# Reading mutations in an antibody designed against a Porphyromonas protein

The target is a putative transcriptional regulator from Porphyromonas, possibly one domain of it: MTAILQAQSIFLQISDTIKDRILSGEYSADERVPSVRELAEQMEVNPNTAMRAVERLQMEGMIYNKRGLGYFVNPNAREEILASRRKKFVEEVVPALFSEMKLLGIGLDTLQSEWDKQTENNS

The starting antibody Fv has heavy (H:) and light (L:) chains, each numbered sequentially: VH: QVQLVQSGAEVKKPGASVKVSCKASGYTFTDYDINWVRQAPGQGLEWMGWIDPEFGLTNYAQKVQGRVTMTADTSTSTAYMDLRSLRSDDTAVYYCARSGDKDVDDGLHVWGQGTTVTVSS VL: DIVMTQTPLSLSVTPGQPASISCKSSQSLQFSNGNTFLYWYLQKPGQPPQLLIYKVSNRASGVPDRFSGSGSGTDFTLKISRVEAEDVGIYYCMQNLQAPPTFGQGTKVEIK

Co-folded model of the target and the binder:
Amino acid sequence: MTAILQAQSIFLQISDTIKDRILSGEYSADERVPSVRELAEQMEVNPNTAMRAVERLQMEGMIYNKRGLGYFVNPNAREEILASRRKKFVEEVVPALFSEMKLLGIGLDTLQSEWDKQTENNS
Amino acid sequence: QVQLVQSGAEVKKPGASVKVSCKASGYTFTDYDINWVRQAPGQGLEWMGWIDPEFGLTNYAQKVQGRVTMTADTSTSTAYMDLRSLRSDDTAVYYCARSGDKDVDDGLHVWGQGTTVTVSS
Amino acid sequence: DIVMTQTPLSLSVTPGQPASISCKSSQSLQFSNGNTFLYWYLQKPGQPPQLLIYKVSNRASGVPDRFSGSGSGTDFTLKISRVEAEDVGIYYCMQNLQAPPTFGQGTKVEIK
């Protein structure tokens, strides 16, 4: 799986981090997200890199700007992120996983066993 | 050798538009932003905006917001600046300039030769 | 917008003598990571601008060591230890801490 983790642009990593926080509920609908300056400080990146991430999130409809007040989570952002992440999982992650499983000779029964271990730990 | 070569001088009437090109060579075009900076006769430098050719993201100066469109054609390694509804105070030399390494250096390291745009009736 | 103010606006220098240009910003250009986003450019007669100094004190590739930058916070200085004929032109400071990047008015340097 190491080849799947090839370098993603830093601003996309910041964008994905904000999406993770929306998805987890750390940022709720209409809640303020960190400013460009705050994100740059938190993520230890230059302000223009953080600005690029915020511009992408706004272009994608994940956040909106209130002039003088900052950026806020769009009410439907969580649903859209969830749908997009589920689609990417099925269309990209699962095929990559199955390709590796074929190379390694791993069957679906191994996945079921590992799933059962994880759900026991969560209960 | 990193180089930015711009299109030739333009003479326009008020209300027209102009599209200036900036052809890049000697580096991976999508790895760096292209900035546009203009200089009115006898005046200083004024930043107009940038484009990230990899993602098509743009940021425009407030003064030209709504009148400018910056685009990039990765197949020809060429950036474009389209300025519409020209006024006489848009008369200037227009420069494209490439940034330094993303995430490291936001300086303008490589400049095109400039394109003179004259707006007169 | 961050306002950049240069002094003097014009400077006439005898060859071989030092020159000093001041640039002041309307707010600090230092970021919490220690970087300070202040740049110097030279525009020689009839040419596009060229980068001299990035992030206060770092010389760009090919820039002679007679050029040096210094300063912090809101106050910055470009020094030329011995002015040569090829140094004639207009010098600009620029900030890129936050959009929009903004330039000083320029300092014209001439040989006397």

Every structure and outcome here is a computed prediction, and none comes from measurement.

## Trial 1

H:D105, in CDR-H3, only grazes the target's N46 (target residues carry no prefix). Would you rate D to Q at position H:105 as positive, negative or null for affinity?

Null, the prediction suggests, so the starting design stays. The glutamine rests against I10, but the pose shifts: H:T30 and H:D31 gain contacts, while H:F55 leaves F11 and L12, and H:D103 leaves I10. These changes may cancel out.

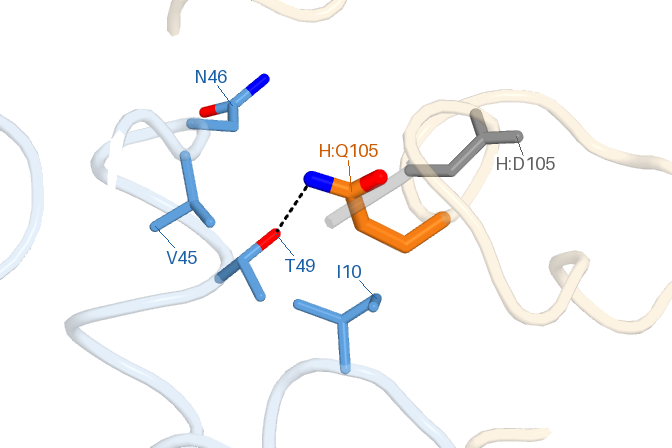
D to Q at position H:105, with the old binder laid onto the new pose, the old side chain gray, the new one orange, and target I10, V45, N46 and T49 blue. These views use one predicted model apiece and draw its polar contacts as dashes; the text goes by what most predictions agree on, which may be fewer bonds.

## Trial 2

H:W50, in CDR-H2, lies against R52. How does W to Y at position H:50 look for binding?

Very poor; predicted binding deteriorates sharply, and no reliable pose emerges. Tyrosine's smaller ring may offer the arginine too little surface.

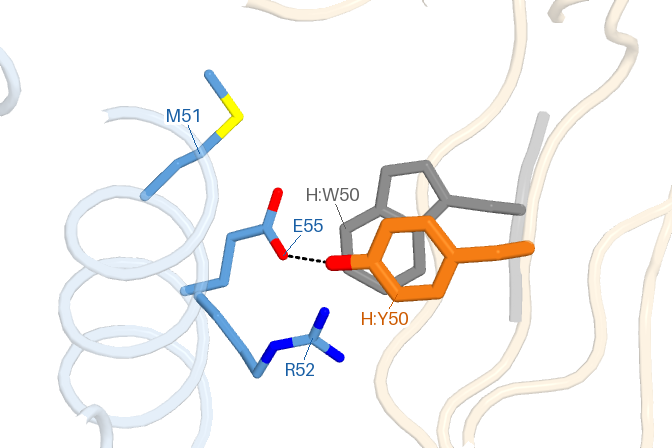
W to Y at position H:50, with target M51, R52 and E55.

## Trial 3

L:N35, in CDR-L1, just brushes N46. Is N to D at position L:35 expected to increase affinity?

No; a decrease is expected. The pose becomes uncertain, and so faint an original contact does little to explain why.

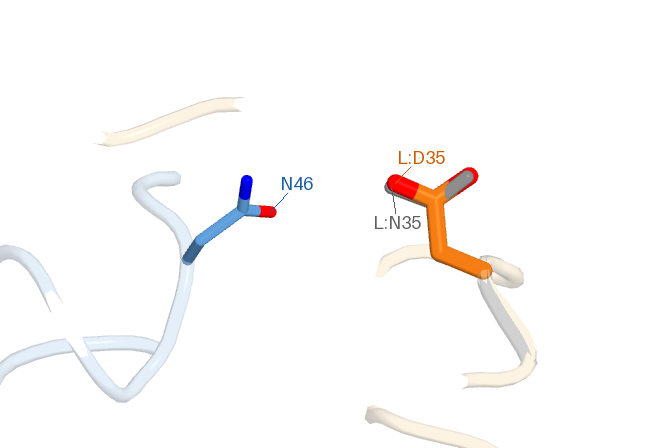
N to D at position L:35, laid onto the earlier pose, with target N46.

## Trial 4

H:D103, in CDR-H3, touches I10 and hydrogen-bonds to N46 through its backbone. L:N96, in CDR-L3, hydrogen-bonds to N48. Does D to R at position H:103, with N to S at position L:96, favour or disfavour binding?

The pair strongly disfavours predicted binding and leaves no trustworthy pose. The bulky charge reversal or the serine's shorter reach could be responsible.

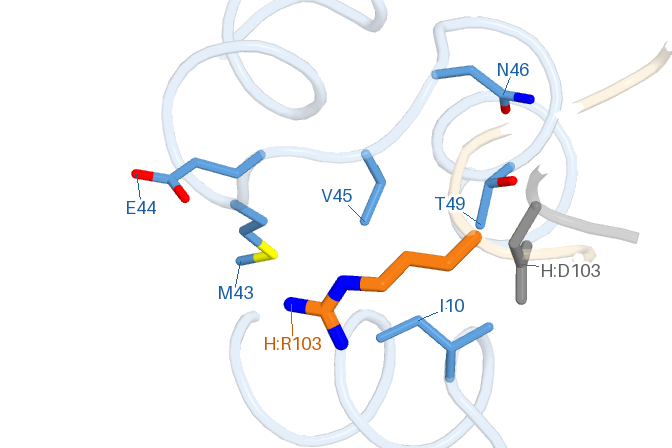
D to R at position H:103, with target residues including I10, N46 and T49.

## Trial 5

L:F31, in CDR-L1, covers A40, E41 and P47, while L:L97, in CDR-L3, hardly reaches R37 and P47. How would you rate F to L at position L:31 with L to E at position L:97?

Most likely null for predicted affinity, and neither is kept. L:E97 forms a salt bridge with R37, and L:L31 meets R37 in place of its former partners. The charge pairing may offset the loss of aromatic packing.

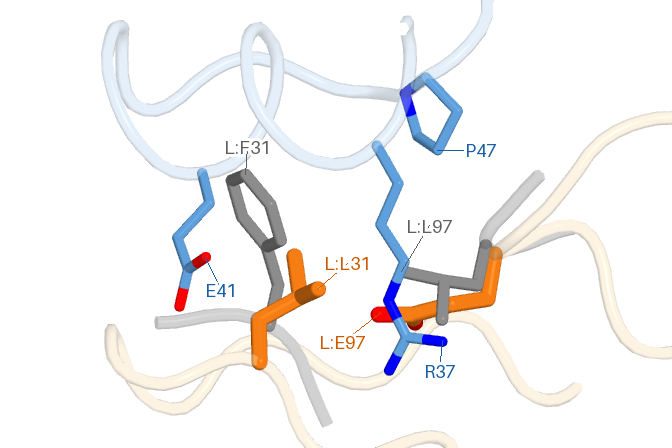
F to L at position L:31 and L to E at position L:97, with the old binder laid onto the new pose beside target R37, E41 and P47.

## Trial 6

H:L57, in CDR-H2, nestles among F11, R52, R56 and M59. How does L to W at position H:57 look?

Very poor; modelled binding falls steeply, with no dependable pose. Tryptophan is probably too large for the space among these helical residues.

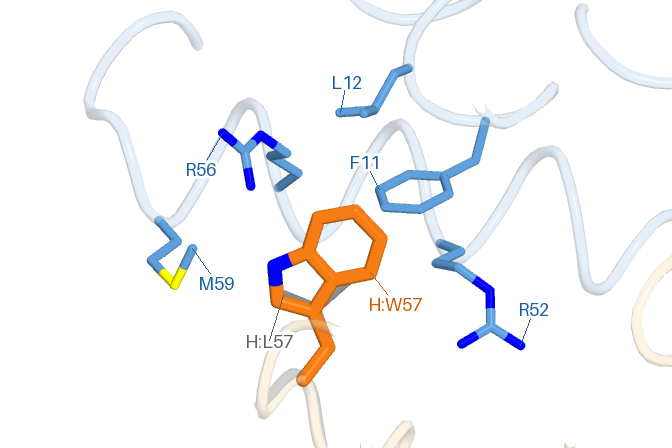
L to W at position H:57, laid onto the earlier pose, with target F11, L12, R52, R56 and M59.

## Trial 7

H:E54, in CDR-H2, has no lasting contact with the target. Should E to D at position H:54 increase affinity?

No; a decrease is expected, and the pose is uncertain. The shorter side chain keeps its charge, and the contacts offer no explanation.

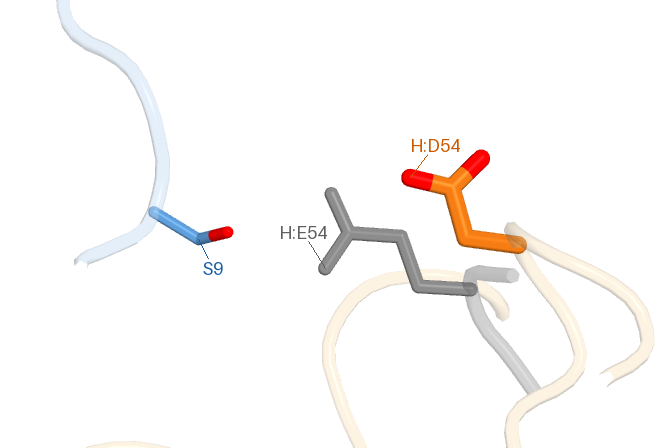
E to D at position H:54, with target S9.

## Trial 8

H:D106, in CDR-H3, hydrogen-bonds to N48. Does D to H at position H:106 favour binding?

It strongly disfavours it in the prediction, which cannot place the antibody reliably. A bulkier, mostly neutral ring may substitute poorly for a carboxylate facing the asparagine's amide.

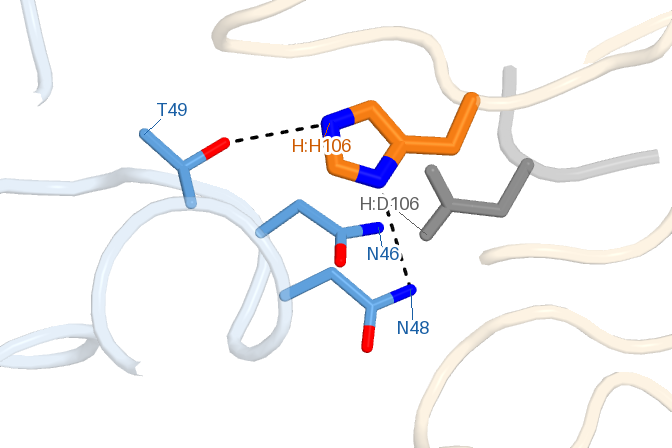
D to H at position H:106, with target N46, N48 and T49.

## Trial 9

With H:D106 still bonded to N48, is D to L at position H:106 positive, negative or null?

Negative for predicted affinity, though less so than histidine. No clear pose emerges. Leucine branches like aspartate but its side chain cannot hydrogen-bond, suggesting that shape alone is not enough.

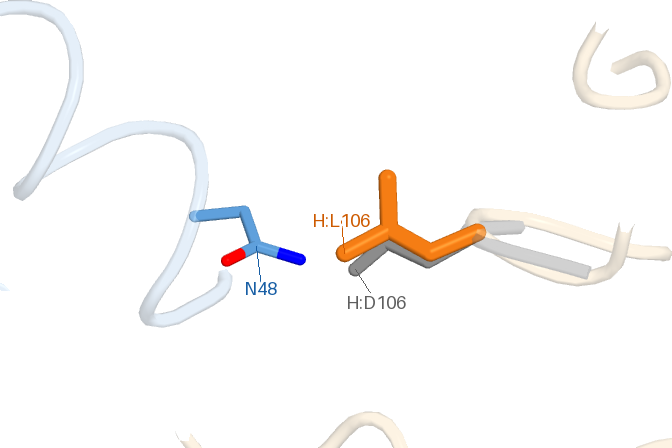
D to L at position H:106, laid onto the earlier pose, with target N48.

## Trial 10

L:L97 still only skims R37 and P47. How does L to D at position L:97 look for binding?

Promising: predicted binding improves, making this the best design so far. The aspartate forms a salt bridge with R37, probably the main benefit, since leucine cannot complement that charge. Elsewhere H:W50 gains contact with N48 and the H:D103 backbone bonds to T49, while L:F31 loses P47 and L:N96 loses its bond to N48.

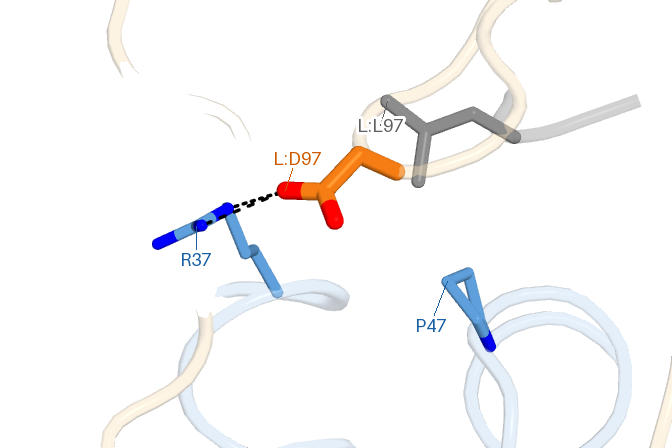
L to D at position L:97, with target R37 and P47.

## Trial 11

H:D106 now fits against N46 and N48, hydrogen-bonding to both and to the N48 backbone. Is D to S at position H:106 expected to raise affinity?

No; a large decrease is expected. Serine keeps only the packing against N46, and new bonds from H:K102 and L:N33 do not compensate. Like histidine and leucine, it apparently cannot reproduce the carboxylate's hydrogen bonding.

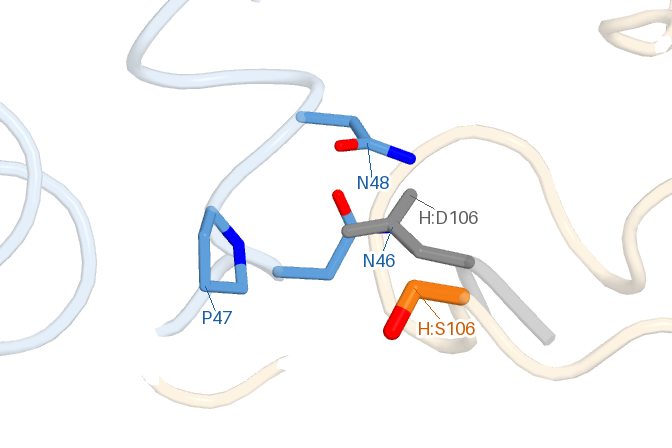
D to S at position H:106, with target N46, P47 and N48.

## Trial 12

H:D105 still grazes N46. With L:D97 in place, does D to Q at position H:105 favour or disfavour binding?

It strongly disfavours computed binding, and the pose is unresolved. The contacts do not explain the difference from trial 1, but a mutation tolerated in one design need not be tolerated in the next.

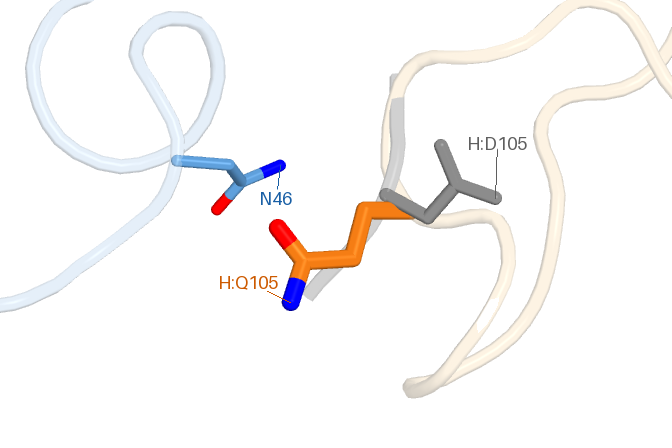
D to Q at position H:105, laid onto the earlier pose, with target N46.

## Trial 13

H:D103 now touches I10 and bonds to T49 through both backbone and side chain. How would you rate D to F at position H:103?

Strongly negative for predicted affinity, with no reliable pose. Phenylalanine might seem to suit I10, but it removes a hydrogen-bond acceptor and adds bulk. A preference for a small acidic residue would also fit trial 4.

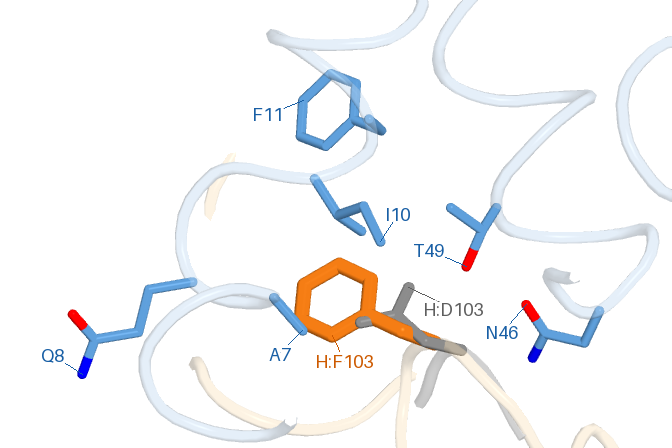
D to F at position H:103, with target residues including I10, F11, N46 and T49.

## Trial 14

H:D33, in CDR-H1, forms a salt bridge with R52. How does D to Y at position H:33 look?

Very poor; predicted binding deteriorates greatly. The tyrosine leans on N48, and H:D103 pairs with R52 instead. That substitute bridge seems insufficient, so the placement of the charge probably matters.

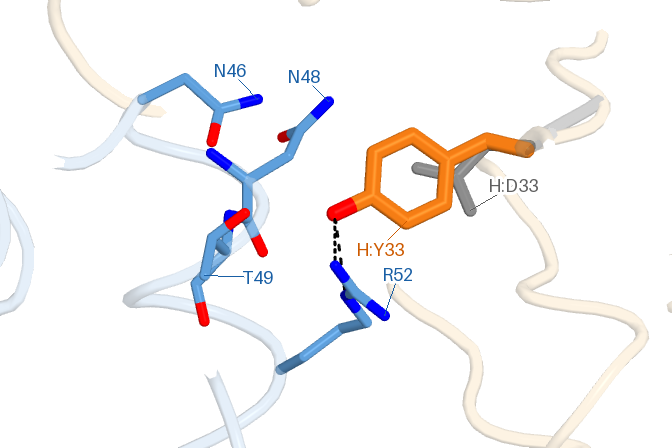
D to Y at position H:33, with target N46, N48, T49 and R52.

## Trial 15

H:V104, in CDR-H3, brushes N46, and L:Q98, in CDR-L3, rests on R37. Should V to T at position H:104, with Q to W at position L:98, increase affinity?

Yes, an increase is expected, and both mutations join the best design so far. Each residue keeps its partner. H:L57 adds contacts with E55 and R56 and the H:K102 backbone bonds to N46, while H:D52 and H:D103 give up some contact. Tryptophan's broad ring may suit R37, but neither mutation is tested alone.

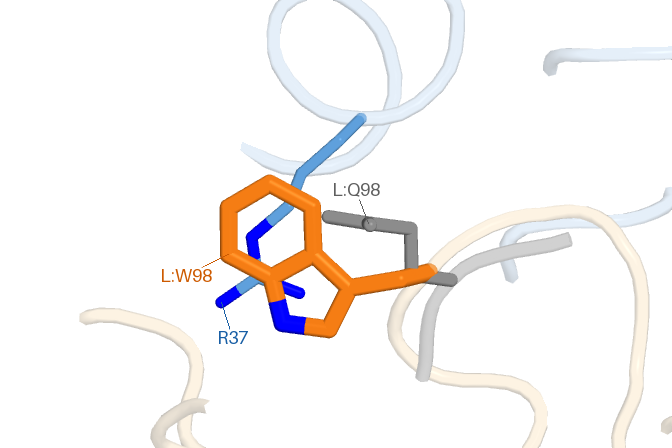
Q to W at position L:98, with target R37.

## Trial 16

H:L57 now contacts F11, R52, E55, R56 and M59, and L:W98 lies against R37. Does L to S at position H:57, with W to E at position L:98, favour binding?

The pair is predicted to disfavour it. Serine scarcely reaches R52, and glutamate only grazes R37 despite their opposite charges. Lost packing at either site could account for the decline.

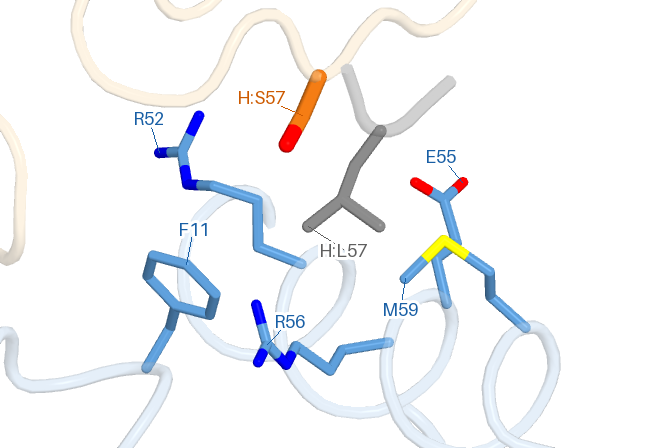
L to S at position H:57, with target F11, R52, E55, R56 and M59.

## Trial 17

H:L57 remains between F11 and the helix carrying R52. Is L to I at position H:57 positive, negative or null?

Positive for predicted affinity, and the mutation is kept. Isoleucine retains F11, R52 and E55 but releases R56 and M59. Branching nearer the backbone may give a better fit, though the contacts alone do not explain the gain.

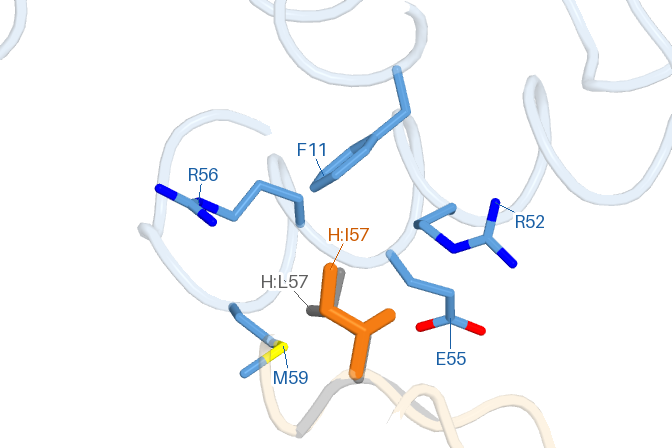
L to I at position H:57, with target F11, R52, E55, R56 and M59.

## What this target wants from a binder

The best design overall is: VH: QVQLVQSGAEVKKPGASVKVSCKASGYTFTDYDINWVRQAPGQGLEWMGWIDPEFGITNYAQKVQGRVTMTADTSTSTAYMDLRSLRSDDTAVYYCARSGDKDTDDGLHVWGQGTTVTVSS VL: DIVMTQTPLSLSVTPGQPASISCKSSQSLQFSNGNTFLYWYLQKPGQPPQLLIYKVSNRASGVPDRFSGSGSGTDFTLKISRVEAEDVGIYYCMQNDWAPPTFGQGTKVEIK

It carries H:I57, H:T104, L:D97 and L:W98. It is predicted to bind far better than the start, with a confidently modelled interface.

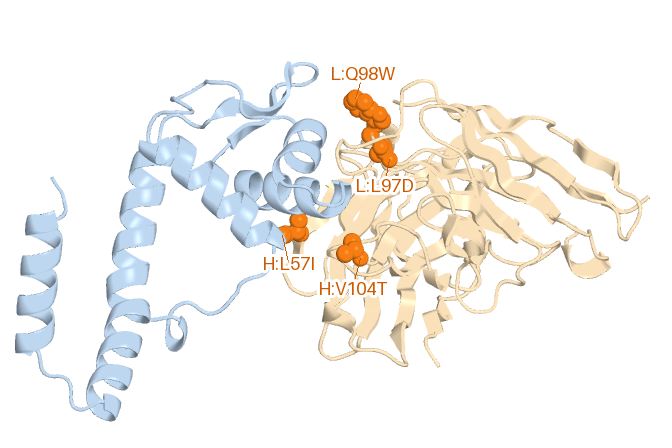
The final complex, with the target pale blue, the binder pale orange and the side chains that differ from the start as orange spheres.

The predictions favour meeting the target's R52 and R37 with both acidic and aromatic side chains. R52 takes salt bridges from H:D33 and H:D52 and packing from H:W50. R37 pairs with L:D97 and lies against L:F31 and L:W98.

Around N46, N48 and T49, they favour compact hydrogen-bonding residues, especially aspartate at H:106 and H:103. Near F11 and L12, they favour hydrophobic packing from H:F55 and a medium-sized aliphatic residue at H:57, where isoleucine is the best of those tried.

They argue against replacing the aspartates at H:33, H:103 or H:106, shrinking H:W50, or putting tryptophan at H:57. Even H:E54, H:D105 and L:N35, which make little or no contact, can lower predicted affinity when changed.